The target was a CopG family transcriptional regulator from Actinomycetes, or possibly one domain of it.

Target sequence: MAIELSDELIRLEEAAWAEQQENRLTVETAQAVQTAITAHAEATGQSRDEVEAALKKHVRHPAEGDG

Starting nanobody, numbered sequentially rather than by an antibody scheme: QVQLQESGGGLVQPGGSLRLSCAASGSLYDVIIMGWYRQTPGNQRELVATITSAGITVYADSLKGRFTISRENAENTVYLQMNSLKPEDTAIYYCKYKDLDSSRRVRSYWGQGTQVTVSS

Computed backbone of the complex, before any changes:
């Protein structure tokens, strides 16, 4: 079953990833992502771990390793 | 040129309430997080609360439900409702916004700060 992600959740992870790549991940961005993953999983009835994994794959590896 | 302006600070007695507001002007991109920080002399700014564009909130543990962050959907305006104020809440409160630009870079903006003083 494909994992559902929202645009807002994706944008939050994009921000965290951008900060992490610049070696300046902030507490507020990290906490916001973690809280949002939990809230999204609860709202959609999906596993939190699967949502987190799919979200990070989508943002960090968007083309299945295509580049 | 983005500018943030806090308002609503002031002097209040212990147990009182204040409502802080922060408004943004200028050209923001996609605002992803808005929040409040506070700072006492000689210390680093500490996180008070954040809210995302989707309304996801995070609070510092030490607040114990006394503060509520909220936002206006139609404006880039964020609020902090502070109830049951204590002398230890005395600080300069700063709003902070983060946007995500078209190049997927995060930019941060700080307000000038508003003084909150809780004293009898």
């Amino acid at each position: 079953m494909a994992i559902e992600l929202s645009d807002e959740l994706i944008r939050l992870e994009e921000a965290a990833w951008a900060e992490q790549q610049e070696n300046r991940l902030t507490v507020e961005t990290a906490q916001a992502v973690q809280t949002a993953i939990t809230a999204h999983a609860e709202a959609t009835g999906q596993s939190r771990d699967e949502v987190e994994a799919a979200l990070k794959k989508h943002v960090r590896h968007p083309a299945e390793g295509d580049g | 040129q983005v500018q943030l302006q806090e308002s609503g600070g002031g002097l209040v007695q212990p147990g009182g309430s204040l409502r802080l507001s922060c408004a943004a002007s200028g050209s923001l991109y996609d605002v992803i997080i808005m929040g409040w920080y506070r700072q006492t002399p000689g210390n680093q700014r500490e996180l008070v609360a954040t809210i995302t564009s989707a309304g996801i909130t995070v609070y510092a543990d030490s607040l114990k439900g006394r503060f509520t962050i909220s936002r206006e959907n139609a404006e880039n305006t964020v609020y902090l409702q502070m109830n049951s104020l204590k002398p230890e809440d005395t600080a300069i409160y700063y709003c902070k916004y983060k946007d995500l630009d078209s190049s997927r870079r995060v930019r941060s903006y700080w307000g000038q700060g508003t003084q909150v003083t809780v004293s009898s």

Every structure and binding outcome here was computed, and none was measured.

## Step 1

The edits were I33H, A54H and R105Y. Binder Ile33 in CDR1 had packed on target Leu12 and Thr29, Ala54 in CDR2 had rested on Glu8, and Arg105 in CDR3 had grazed Glu22. The variant was predicted to bind far less strongly than the template, the best design so far. No reliable pose emerged. Polar histidine may have been a poor partner for Leu12, but the edits could not be separated.

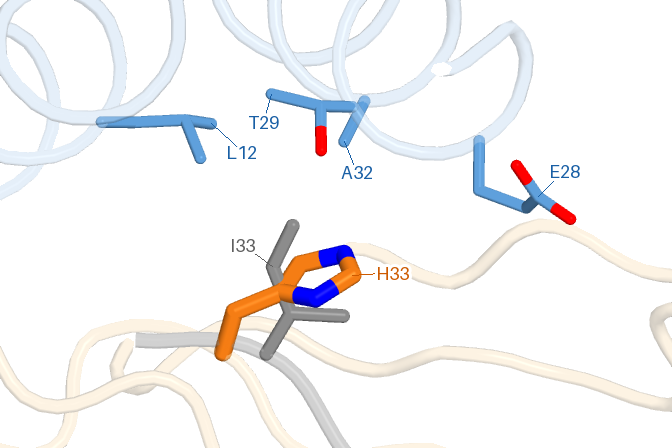
I33H near target Leu12, Glu28, Thr29 and Ala32, with the old side chain gray, the new one orange and target residues blue. Throughout, dashed lines are the polar contacts of just the one model drawn; the description keeps to bonds found in a majority of the models.

## Step 2

A54G, K98R and R104L came next. Binder Ala54 had touched target Glu8. In CDR3, Lys98 had formed salt bridges with target Glu19 and Glu28 and hydrogen bonds with Thr26 and Thr29, while Arg104 had paired with Glu14. In this binder, the edits sharply reduced predicted binding, and the pose became uncertain. Arginine's broader tip may not have fitted lysine's polar network, and leucine could not form a salt bridge.

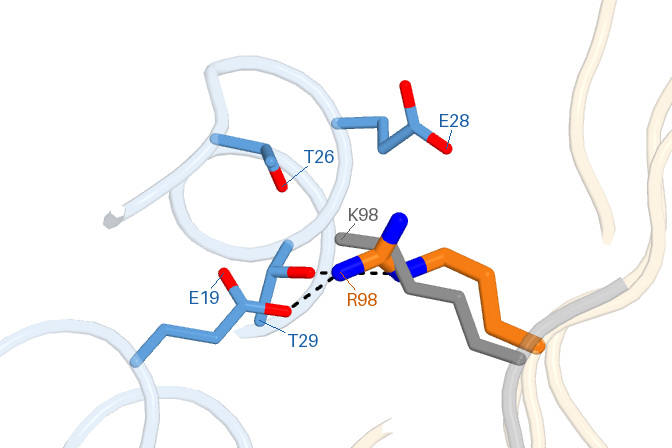
K98R with target Glu19, Thr26, Glu28 and Thr29.

## Step 3

L100M and V106S changed CDR3. Binder Leu100 had brushed target Arg11, Glu14 and Ala15, while Val106 had packed on Ala15 and Glu19 and hydrogen-bonded to Arg24 through its backbone. The pair appeared detrimental to modelled binding. Met100 packed on target Glu14 and Ala15, and Ser106 hydrogen-bonded to Glu19, but valine's contacts were gone. An exposed hydrogen bond may have been poor compensation for nonpolar packing.

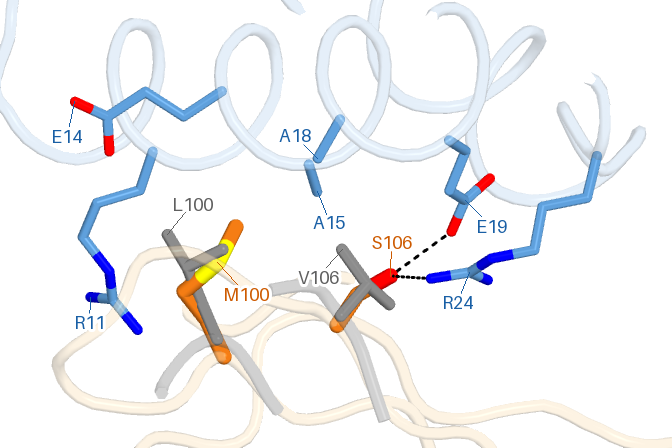
V106S and L100M with target Arg11, Glu14, Ala15, Glu19 and Arg24.

## Step 4

S53G and L100V shortened two binder residues. Ser53 in CDR2 had only skimmed target Glu8 and Arg11, and Leu100 had lain lightly against Arg11, Glu14 and Ala15. If tested, the variant would be expected to come out about level with the template, which was kept. Gly53 made no lasting contact and Val100 just reached target Ala15, suggesting there had been little to lose.

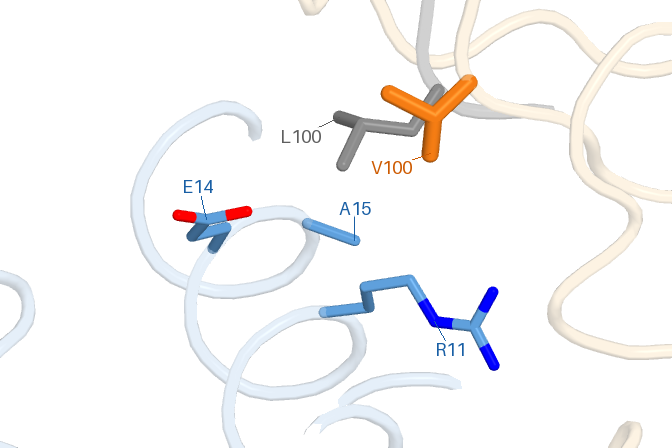
L100V with target Arg11, Glu14 and Ala15.

## Step 5

D30Y and I56V altered CDR1 and CDR2. Binder Asp30 had packed and formed a salt bridge with target Arg11, and Ile56 had covered Thr35 and Ala36. On the predictions, the pair seemed to help binding, and it was carried into the template. Tyr30 packed on target Arg11, Val56 kept isoleucine's partners, and binder Lys96 gained packing on Glu28. An aromatic ring can lie favorably against arginine, perhaps outweighing the lost salt bridge, though neither edit was tried alone.

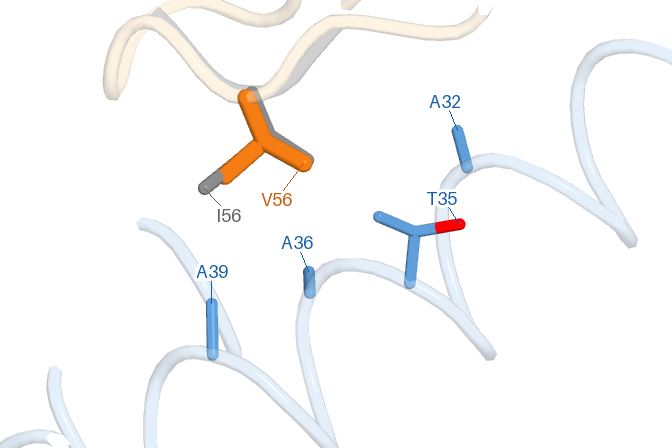
I56V with target Ala32, Thr35, Ala36 and Ala39.

## Step 6

V56D and L100D introduced two acids. Binder Val56 had packed on target Thr35 and Ala36, and Leu100, in the new template, on Arg11 and Ala15. The variant seemed, by prediction, to bind much more weakly than the template. It found no dependable pose. Burying carboxylates against alanines is costly, and the target's many glutamates may have added repulsion.

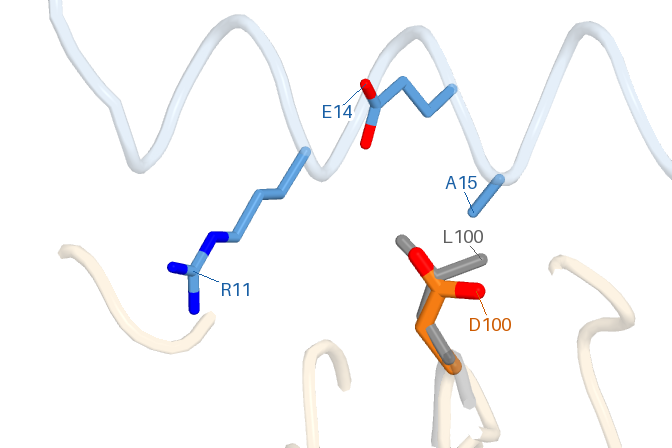
L100D, overlaid on the template's pose, with target Arg11, Glu14 and Ala15.

## Step 7

I32W and L100A enlarged one side chain and trimmed another. Binder Ile32 in CDR1 and Leu100 had both packed on target Ala15, with Leu100 also meeting Arg11. Here the edits greatly reduced computed binding, leaving the pose unresolved. Tryptophan may have been too bulky against this helix, while alanine probably gave up packing.

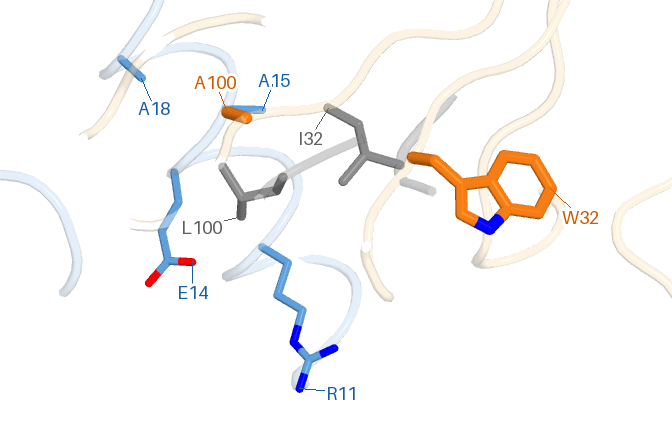
I32W and L100A, overlaid on the template's pose, with target Arg11, Glu14, Ala15 and Ala18.

## Step 8

This step combined T50D, V58L and R104K. In CDR2, binder Thr50 had grazed target Glu28, and Val58 had packed on Gln31 and Thr35. Arg104 had paired with target Glu14. The set appeared unfavorable for predicted binding. Lys104 kept the salt bridge and Leu58 added target Ala32, but Asp50 sat close to Glu28, on which binder Lys96 no longer packed. Repulsion between the two acids was the likeliest cause.

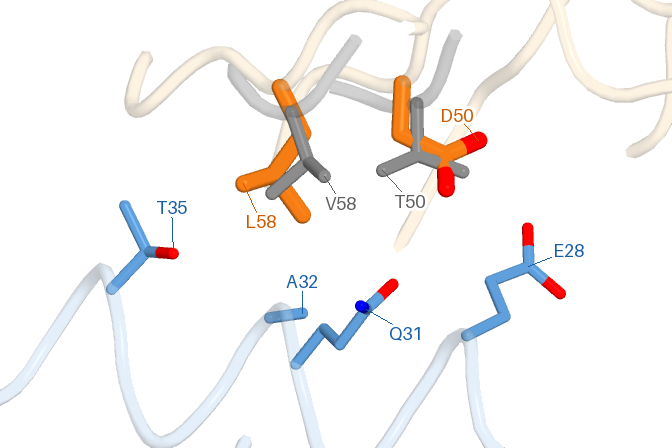
V58L and T50D with target Glu28, Gln31, Ala32 and Thr35.

## Step 9

Y30W, A54Y and L100F installed larger aromatics. Binder Tyr30 had rested on target Arg11, Ala54 on Glu8, and Leu100 on Arg11 and Ala15. In a test, the variant would be expected to fall behind the template. Tyr54 spread over target Glu8, Leu9, Ala36, Ala39 and His40, hydrogen-bonding to the last. Trp30 added Glu8, and Phe100 traded Arg11 for Glu14. However, binder Ile33 and Thr52 both lost target Leu12, and Val56 lost Ala36, so the new bulk may have displaced more valuable packing.

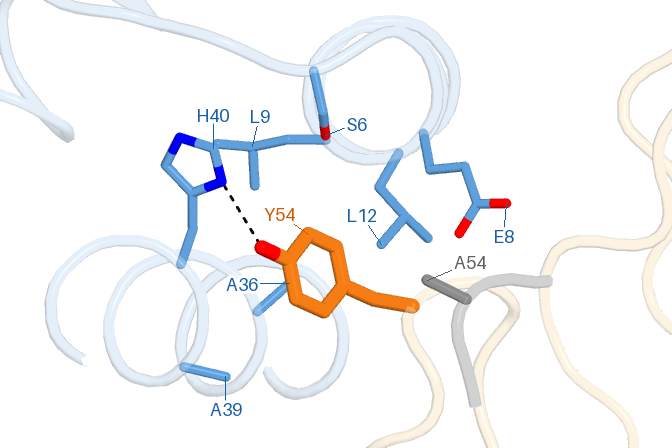
A54Y with target Glu8, Leu9, Leu12, Ala36, Ala39 and His40.

## Step 10

L100I and R104G edited CDR3, where binder Leu100 had packed on target Arg11 and Ala15, and Arg104 had paired with Glu14. In the models, these edits seemed to hurt binding. The nanobody docked differently, with Ile100 on target Ala30, Gln31 and Gln34, and the Gly104 backbone hydrogen-bonded to Gln31. Removing the salt bridge and loosening the loop may have destabilized the original arrangement.

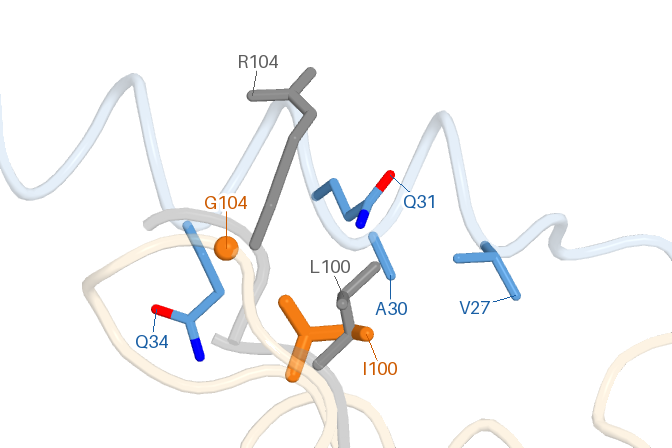
L100I and R104G with target Ala30, Gln31 and Gln34, the template overlaid on the variant's pose.

## Step 11

K96N was paired with L100V. Binder Lys96 in CDR3 had packed and formed a salt bridge with target Glu28, while Leu100 had covered Arg11 and Ala15. The variant was modelled as binding far less strongly than the template. In a different pose, Asn96 had no stable partner and Val100 lay by target Ala30, Gln31 and Gln34. Since the earlier template had tolerated L100V in step 4, the lost lysine was the stronger suspect.

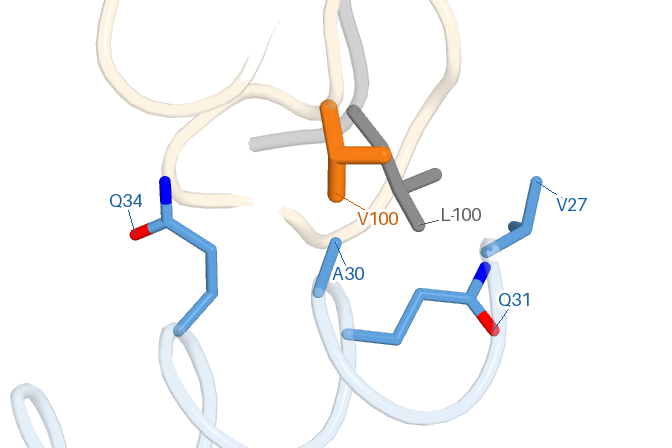
L100V with target Ala30, Gln31 and Gln34, the template overlaid on the variant's pose.

## Step 12

The edits were I32L, S53N and R104Q. Binder Ile32 had packed on target Ala15, Ser53 had brushed Glu8, and Arg104 had paired with Glu14. Together they cut predicted binding steeply, and no credible pose remained. Neutral glutamine could not keep the salt bridge, though the reshaped side chains at 32 and 53 may also have mattered.

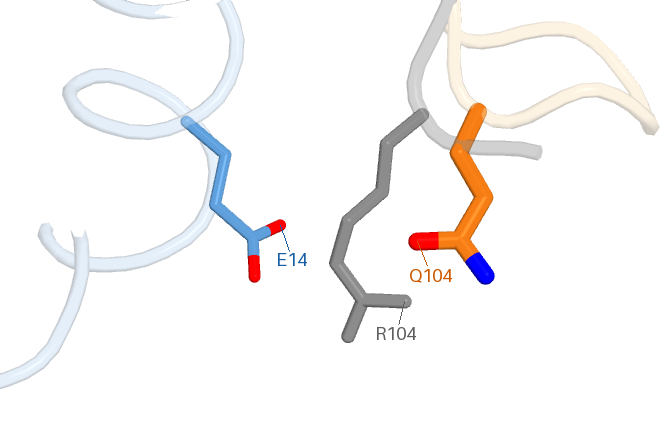
R104Q, overlaid on the template's pose, with target Glu14.

## Step 13

V58H and K96P followed. Binder Val58 had packed on target Gln31 and Thr35, and Lys96 had paired with Glu28. The combination appeared highly detrimental to computed binding, with no trustworthy pose. Proline removed a charge and may have distorted the strand entering CDR3, while histidine's share was unknown.

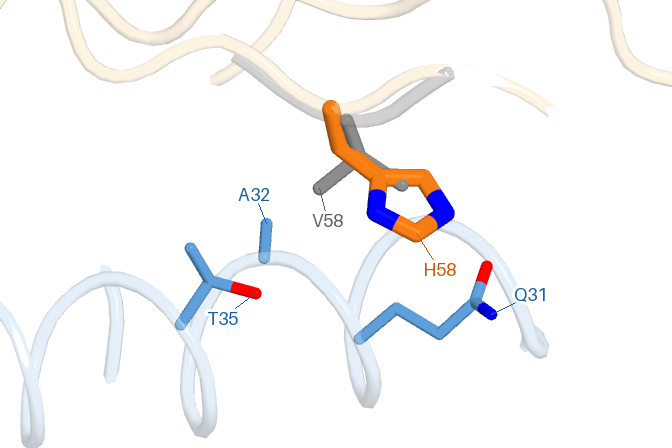
V58H, overlaid on the template's pose, with target Gln31, Ala32 and Thr35.

## Step 14

This step made Y30D, T57S and K98Y. Binder Tyr30 had packed on target Arg11, Thr57 in CDR2 had skimmed Thr35, and Lys98 had linked Glu19, Thr26, Glu28 and Thr29. Were it tested, the variant would be predicted to trail the template. The pose shifted. Asp30 regained its salt bridge and Ser57 grazed target Glu42, while Tyr98 met Glu28, Gln31 and Ala32. Binder Ile33 lost target Leu12 and Thr29. Lysine's charge had probably helped hold the surfaces in register.

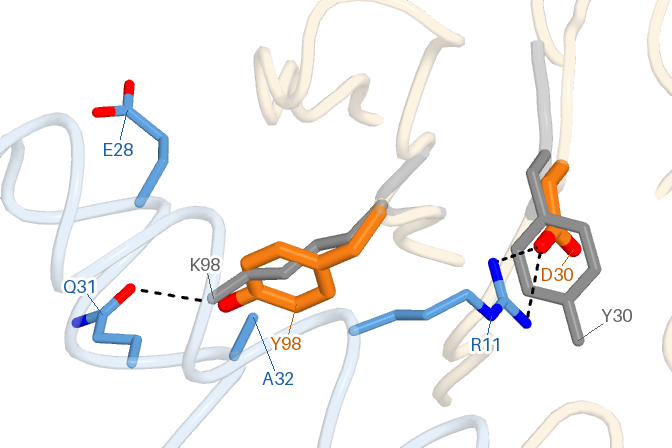
K98Y and Y30D with target Arg11, Glu28, Gln31 and Ala32, the template overlaid on the variant's pose.

## Step 15

Y30R, T52L and V106L touched all three loops. Binder Tyr30 had packed on target Arg11, Thr52 on Leu12, and Val106 on Ala15 and Glu19. By prediction, the trio seemed to hurt binding badly, and no pose was convincing. Arg30 would have faced a like charge in target Arg11, and either leucine may have fitted poorly.

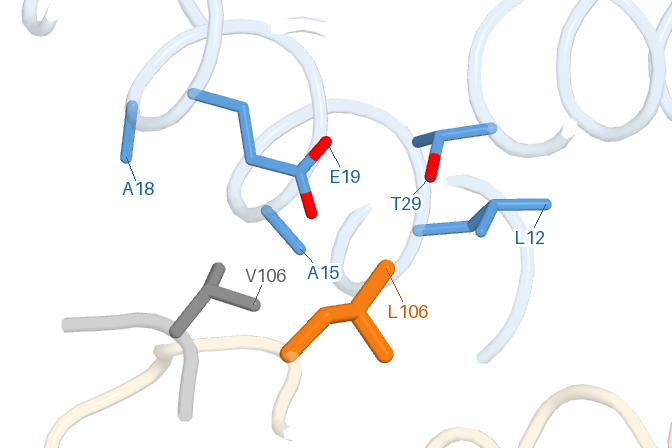
V106L with target Leu12, Ala15, Ala18, Glu19 and Thr29.

## Step 16

Y29S, T52Y and A54G changed CDR1 and CDR2. Binder Tyr29 had made no consistent target contact, Thr52 had packed on target Leu12, and Ala54 on Glu8. The variant was predicted to bind more strongly than the template, and replaced it. Tyr52 packed on target Glu8, Leu12 and Ala36, Gly54 only brushed Glu8, and Ser29 stayed clear. Binder Ile32 added target Arg11 and Leu12, and Val56 added Ala39. The ring plausibly filled space between the helices, with glycine making room, though no edit was isolated. A54G had also featured in step 2, so it was unlikely to explain that loss alone.

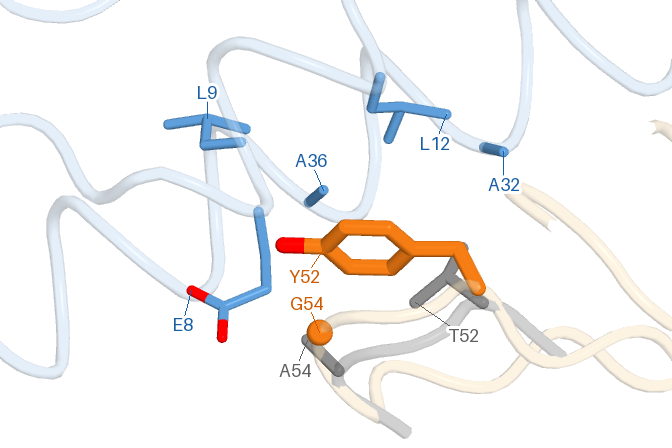
T52Y and A54G with target Glu8, Leu9, Leu12, Ala32 and Ala36.

## What the predictions favored

The best design carried Y29S, D30Y, T52Y, A54G and I56V. It had a confidently modelled interface and was predicted to bind far better than the start.

Final sequence: QVQLQESGGGLVQPGGSLRLSCAASGSLSYVIIMGWYRQTPGNQRELVATIYSGGVTVYADSLKGRFTISRENAENTVYLQMNSLKPEDTAIYYCKYKDLDSSRRVRSYWGQGTQVTVSS

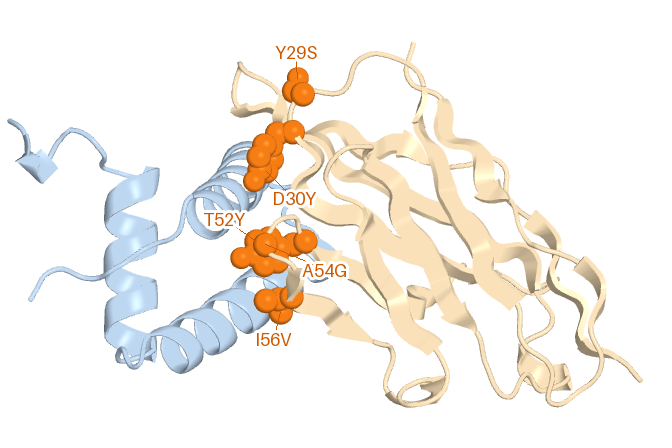
The final complex, with the target pale blue, the binder pale orange and side chains that differ from the start as orange spheres.

The predictions favored positive charge facing the target's glutamates: binder Lys98 between Glu19 and Glu28, Lys96 at Glu28, and Arg104 at Glu14. Framework Tyr37 also hydrogen-bonded to target Glu28.

Along the helices, they favored fitted, uncharged side chains. Binder Ile32, Ile33 and Tyr52 converged on target Leu12, Tyr30 lay on Arg11, Leu100 and Val106 covered Ala15, and Val56 and Val58 packed around Thr35. Glycine at binder position 54 accompanied the ring at 52.

Because edits always came in groups, these preferences remained inferences. The changes to avoid appeared to be acids beside target Glu28 or on its nonpolar patches, a positive charge facing Arg11, replacement of either interface lysine, and bulk that gained outlying contacts at the expense of Leu12.